Mutating a minibinder against a bacterial 8-oxo-dGTP diphosphatase

The binder covered a surface near the C-terminus of its target, a bacterial 8-oxo-dGTP diphosphatase. Two short helices, the loop between them and a nearby segment from earlier in the chain presented hydrophobic side chains among glutamates and other polar groups. All structures were computed, and every gain, loss or retention of binding was a prediction rather than a measurement.

Target sequence: MAVKKRIEVAAAIIRHNGKILITERPDGTHLEGLWEFPGGKKEKGESLDECIKREIREELGVQVNPLKLLVNVTHEYETKIVELYAFLCALAHGIPVPLEGQRMQWVDPEELSLFRFPPPDQQIIEVLYNGT

Starting binder sequence: NKEELRDAYNFLQKALAELKEAYKKRPPSPPDEFAETQAKLFIQAARKGLIGESAFKRVLEESELSRSRIKALIEAVEKELAKLAKEISQ

Here is the predicted structure of the unmutated complex.
């Protein structure tokens, strides 16, 4: 049996004025797209902080400060294993603009359960709801 | 505590009525592999009192929630209402 590919993904929980930023991509023929916390695949040789800053600048054109790791989530898909590292981030500079054609929304945390998220991001939301 | 359980029960009863009305108005949609897990996340938030009644109604009416996801929410809410009723009576 083939060993599944493992990828490391960093995600930013960007807080501003009590809201959290989420972005959406199309998902097949579903009317609802698939919402995500912005971020991306970590490249070899970079830290998770560097990955977050690079991805957020590329996707949204802003500078964020990663403040702390909120949760590390492992999710197994049919062909790959995703190691997701979600960081609480502060918006440091700029106004987010969706540079890759994605939809973007600032949402109250209480609204997150009504948006359609993939399983790793659902686990991030669960941690946010359990808070401490 | 039983006050929190009753608050969750009352919210979910009202949410169920809203979800059933929305289900009737929405066009058929394909199965959604995330529907059940998203519904469980909604129940978790509701039990913690994290969802406002008016915010729920507005988001439901303005959102793109598919009929398949609304169905999963209805089923999860119905199950949770029965569970809460039993917990409150104990």
């Amino acid at each position: 049996m083939a060993v599944k590919k493992r990828i490391e993904v960093a995600a930013a929980i960007i807080r501003h004025n009590g809201k959290i930023l989420i972005t959406e991509r199309p998902d097949g023929t579903h009317l609802e797209g698939l919402w995500e916390f912005p971020g991306g695949k970590k490249e070899k040789g970079e830290s998770l902080d560097e990955c977050i800053k690079r991805e957020i600048r590329e996707e949204l054109g802003v500078q964020v400060n990663p403040l702390k790791l909120l949760v590390n989530v492992t999710h197994e898909y049919e062909t790959k294993i995703v190691e997701l590292y979600a960081f609480l981030c502060a918006l440091a500079h700029g106004i987010p603009v969706p540079l890759e054609g994605q939809r973007m929304q600032w949402v109250d945390p209480e609204e997150l359960s009504l948006f359609r998220f993939p399983p790793p991001d659902q686990q991030i939301i669960e941690v946010l709801y359990n808070g401490t | 505590n039983k006050e929190e359980l009753r608050d969750a029960y009352n919210f979910l009863q009202k949410a169920l009525a809203e979800l059933k009305e929305a289900y009737k108005k929405r066009p058929p949609s394909p199965p959604d592999e995330f529907a059940e897990t998203q519904a469980k996340l909604f129940i978790q938030a509701a039990r913690k009192g994290l969802i406002g009644e008016s915010a729920f109604k507005r988001v439901l009416e303005e959102s793109e929630l598919s009929r398949s996801r609304i169905k999963a929410l209805i089923e999860a809410v119905e199950k949770e209402l029965a569970k809460l009723a039993k917990e409150i009576s104990q």

The starting minibinder, 90 residues long, laid its second helix along the target from L34 and P118 to Y129. Its third helix met target E111 and L114, and its fourth reached target E32 and R116. It served as the first template, and each mutant was compared with the best design up to that point.

The S63I mutant was predicted to bind much more tightly. Serine, in the binder loop after the third helix, had made no lasting contact, whereas isoleucine packed against target F115. A branched hydrocarbon probably helped by covering an aromatic surface that the small polar residue had left unused. Farther away, binder Q38 gained a hydrogen bond to the backbone of target F117, and Q44 replaced K48 as the partner of target N130. This mutant became the template.

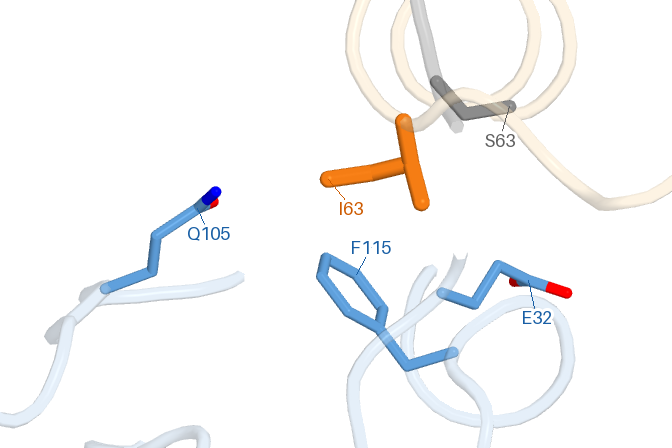
S63I near target E32, Q105 and F115, with the old side chain in gray, the new one in orange and the target's residues in blue. Throughout, dashed lines are the polar contacts of just the one model drawn; only those that persist from model to model count as bonds in the text.

F34W+L41F+L65V was predicted to bind far more weakly, and its position on the target could not be modelled reliably. In the template's second helix, F34 had rested on target L34, R116, P118 and P119, and L41 on Q122, I125 and E126. The loop residue L65 had only grazed the target. Enlarging two packed side chains may have crowded the interface, although their effects could not be separated.

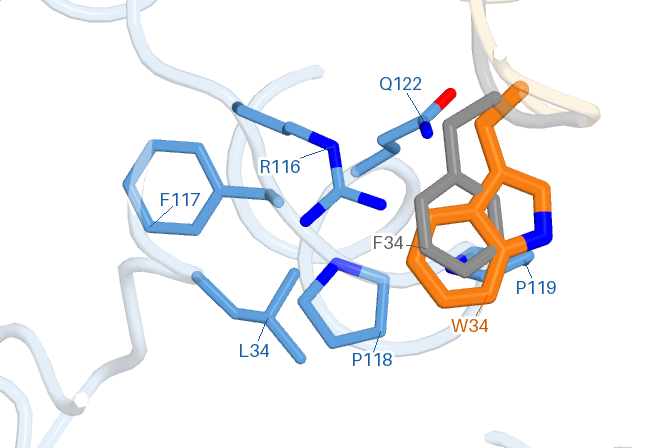
The F34W mutation among target L34, R116, F117, P118, P119 and Q122.

R69M alone gave much weaker predicted binding, with no dependable model of the complex. From the binder's fourth helix, arginine had formed a salt bridge with target E32, donated a hydrogen bond to the backbone of L114 and lain against R116. Methionine is also long and flexible but has neither charge nor donor groups, which suggested that the polar tip of arginine was what mattered.

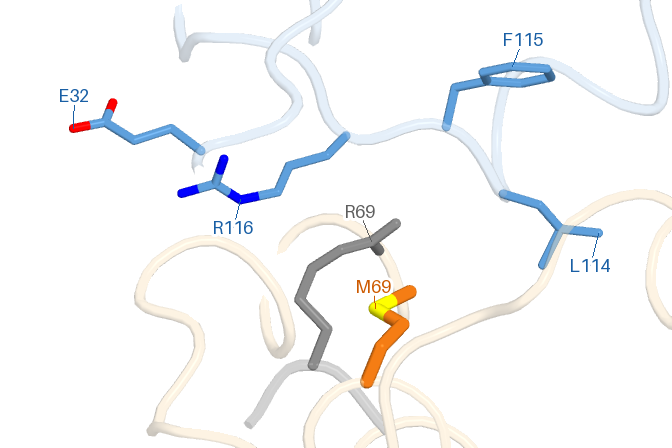
R69M beside target E32, L114, F115 and R116.

The V59A+R69Y mutant was predicted to bind much more weakly, and its placement was uncertain. Alanine shortened a valine in the third helix that had packed on target E111, L114 and F115. Tyrosine could donate a hydrogen bond but could not replace the salt bridge to target E32. Given the R69M result, losing arginine may have been enough to explain the outcome.

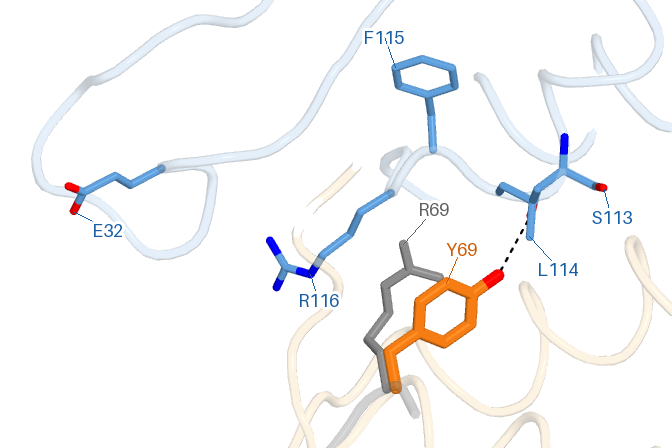
The R69Y mutation with target E32, S113, L114, F115 and R116.

With F34W by itself, the binder was predicted to bind more weakly. Tryptophan touched the same target residues as phenylalanine, L34, R116, P118 and P119, so the contacts did not explain the decline. The loss was milder than in F34W+L41F+L65V, implying that L41F, L65V or both had added to the earlier one.

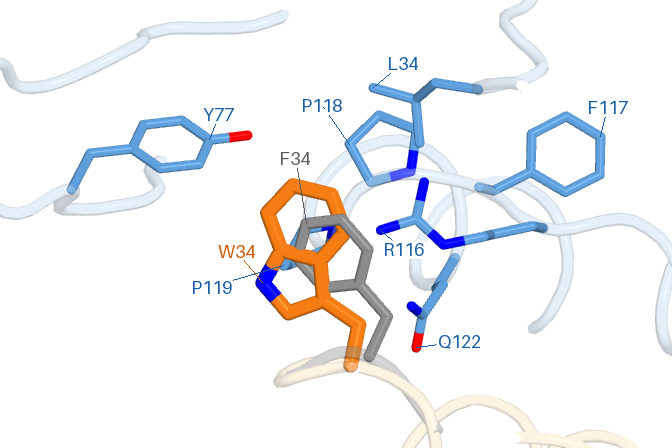
F34W surrounded by target L34, Y77, R116, F117, P118, P119 and Q122.

For F34N+I51R+R69Q, the prediction was far weaker binding and no trustworthy arrangement of the two chains. Asparagine removed the ring that had covered the target's prolines, and glutamine removed the charge that had paired with target E32. Either could have been costly. Little could be inferred about binder position 51, a loop site where isoleucine had scarcely reached target E110 and S113.

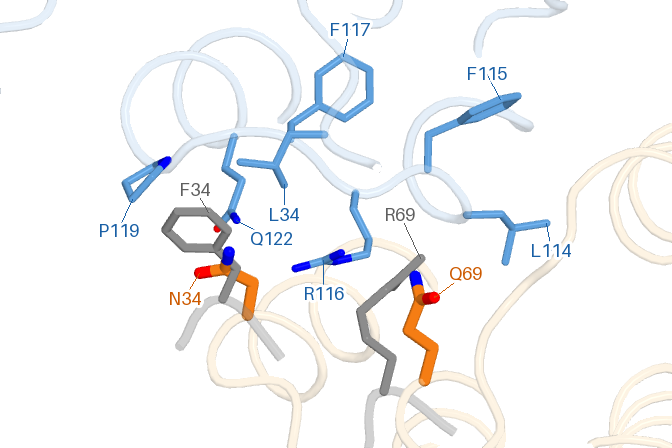
F34N and R69Q near target L34, L114, F115, R116, F117, P119 and Q122.

L41R+L50Y+R58K was predicted to bind much more weakly and could not be docked with confidence. It placed a charge where binder L41 had packed against target I125 and enlarged the loop leucine that had rested on target Y129. Lysine at least retained the charge with which R58, in the third helix, had paired with target E111. Disturbed hydrophobic packing was a plausible cause, but no one mutation was isolated.

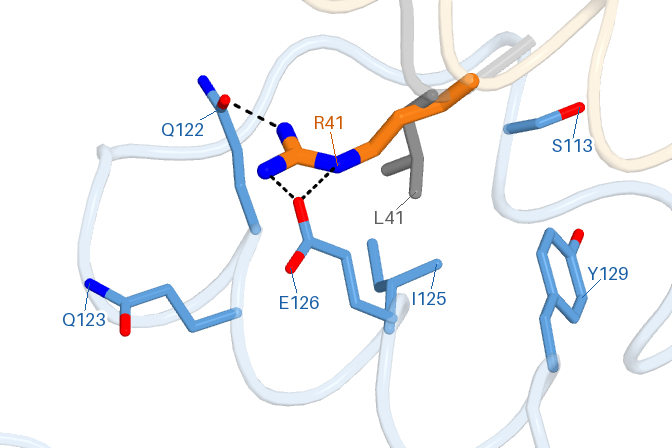
The L41R mutation facing target S113, Q122, Q123, I125, E126 and Y129.

Predicted binding fell steeply for L41Q+A45L+L50F, whose bound position was unresolved. Binder A45 and L50 had both lain against target Y129, and enlarging them together may have left too little room for its ring. Glutamine also put a polar amide in place of the leucine beside target I125.

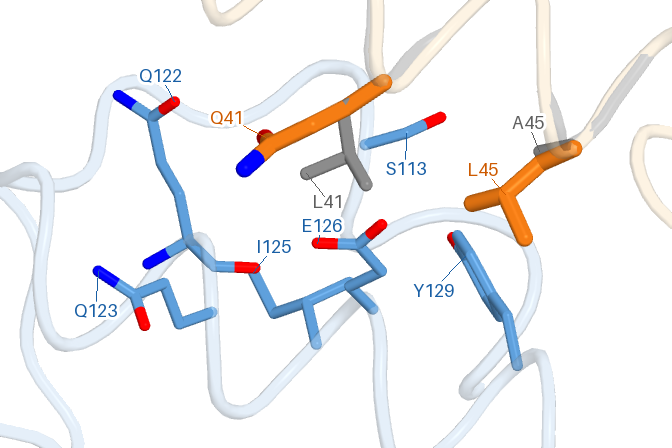
L41Q and A45L, with the mutant laid onto the template's pose, beside target S113, Q122, Q123, I125, E126 and Y129.

F56I was predicted to bind about as well as the template. Phenylalanine in the third helix had packed on target L114, which isoleucine only brushed. Binder V59 also lost contact with target F115, and the hydrogen bonds to E126 and N130 were rearranged. The ring seemed to contribute little, and the mutation was not kept.

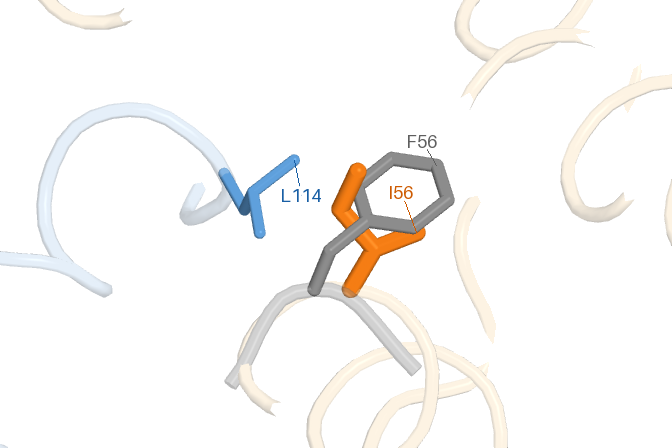
F56I next to target L114.

The single mutation L41A was predicted to weaken binding greatly and left no reliable complex. Alanine suits a helix well, but its methyl group could hardly fill the space that leucine had occupied among target Q122, I125 and E126. This pointed to binder L41 as an anchor and offered a possible explanation for the earlier mutants that had replaced it.

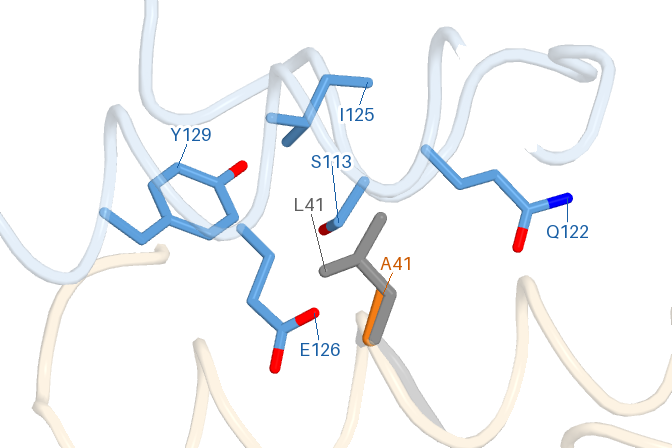
L41A, with the mutant laid onto the template's pose, opposite target S113, Q122, I125, E126 and Y129.

I51V+R58Y+R69P was predicted to bind far more weakly, with no well-defined position on the target. Valine trimmed a side chain that had hardly touched the target, while the other mutations removed the arginines paired with target E111 and E32. Proline, lacking a backbone NH, may also have distorted the binder's fourth helix.

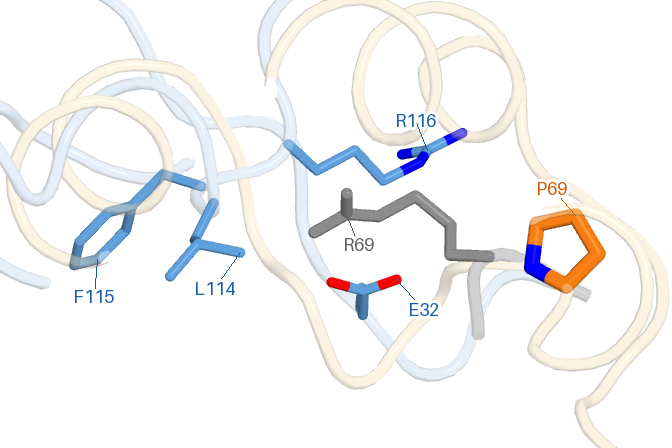
The R69P mutation, with the mutant laid onto the template's pose, near target E32, L114, F115 and R116.

The L50M mutant was predicted to bind more weakly. Methionine still packed on target Y129, but binder Q38 lost its hydrogen bond to the backbone of target F117. The more flexible side chain may have seated the binder less firmly, though the contacts did not establish this. The template still carried only S63I.

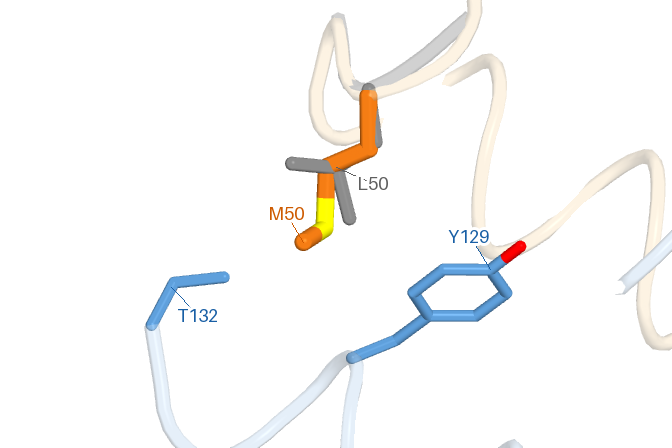
L50M beside target Y129 and T132.

I51W+V59S was predicted to bind much more tightly. Where isoleucine had barely reached the target, tryptophan spread across E110, E111 and L114. Serine gave up valine's packing on target L114 and F115 but formed a hydrogen bond to E111. Binder Q44 gained contacts with target Y129 and the backbone of E126, while R58 lost its salt bridge to E111 and Q38 its bond to F117. The broad ring and small hydroxyl plausibly suited this mixed hydrophobic and acidic patch, although neither could be credited separately. Both were carried into the new template.

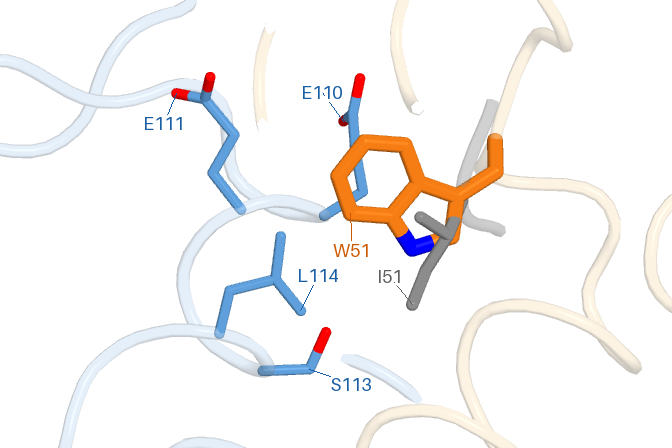
The I51W mutation with target E110, E111, S113 and L114.

On this template, F34Y+T37G+E62R was predicted to bind more tightly. Binder E62, in the third helix, had sat close to the like-charged target E111. Arginine turned that likely repulsion into a salt bridge and added a hydrogen bond to target Q105. Tyrosine retained most of phenylalanine's packing and made a backbone hydrogen bond to target Q122, whereas glycine gave up threonine's bond to that residue. Binder Q38 also lost its bonds to target F115 and Q122. The charge reversal was the most appealing explanation, but it was not tested alone. All three mutations entered the template.

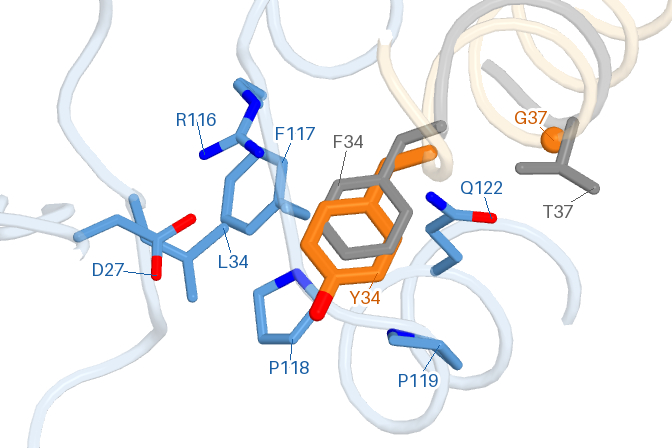
F34Y and T37G near target D27, L34, R116, F117, P118, P119 and Q122.

Much weaker binding was predicted for L41E+Q44V+W51Y, and none of the new side chains held a persistent contact with the target. Glutamate put a negative charge at a position that had faced target I125 and E126. Valine could not make glutamine's hydrogen bonds to target E126 and N130, and tyrosine offered less surface than tryptophan. Each was a possible contributor.

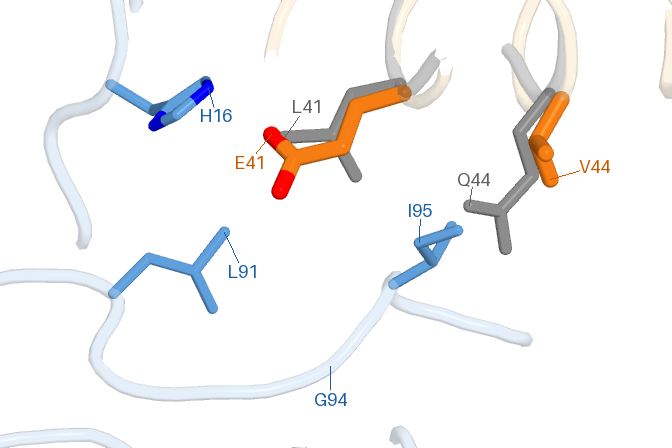
L41E and Q44V, with the template binder laid onto the mutant's pose, near target H16, L91, G94 and I95.

F56L left predicted binding essentially unchanged. Leucine packed on target L114 as phenylalanine had, and binder L65 regained contact with the same residue. Like F56I, it suggested that an aliphatic side chain was sufficient here, and it was not adopted.

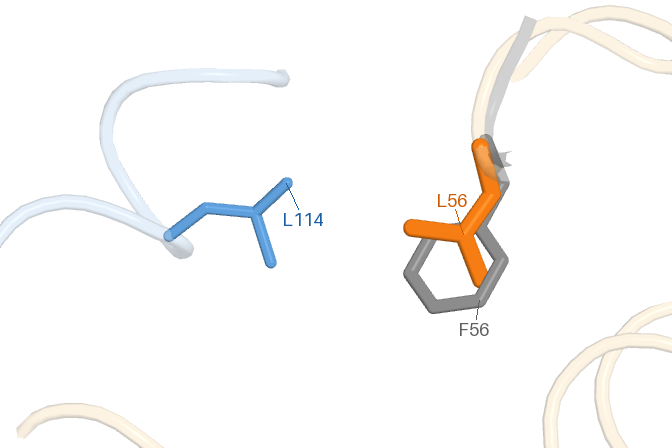
F56L against target L114.

The best design was therefore F34Y+T37G+I51W+V59S+E62R+S63I. It had a confidently modelled interface and was predicted to bind much more tightly than the starting binder.

Final binder sequence: NKEELRDAYNFLQKALAELKEAYKKRPPSPPDEYAEGQAKLFIQAARKGLWGESAFKRSLERIELSRSRIKALIEAVEKELAKLAKEISQ

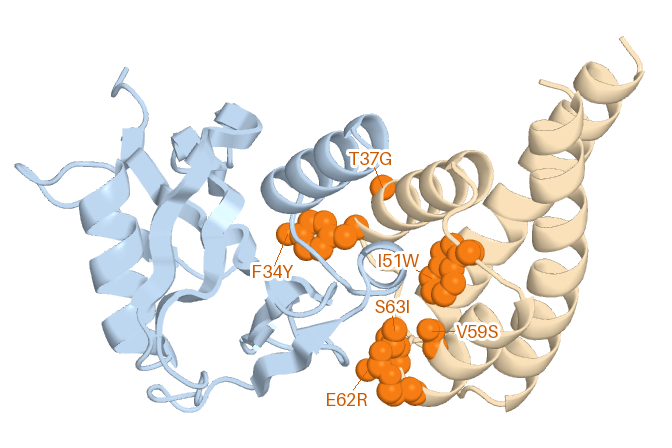
The final complex, with the target in pale blue, the binder in pale orange and the side chains that differ from the start as orange spheres.

The predictions favored a binder with leucine at position 41 against target I125, arginine at 69 to meet target E32 and the L114 backbone, and isoleucine at 63 by target F115. Single mutations supported each of these choices. They also favored leucine over methionine at 50, on target Y129, and phenylalanine over tryptophan at 34, on the target's prolines, where tyrosine appeared acceptable too. Around target E111, the preferred combination was a broad aromatic at binder position 51, a small hydrogen-bond donor at 59 and a positive charge at 62, although these were assessed only in groups. Position 56 accepted phenylalanine, leucine or isoleucine. The changes to avoid were shrinking L41 and removing the charge of R69, and every mutant that replaced either residue was predicted to bind much more weakly.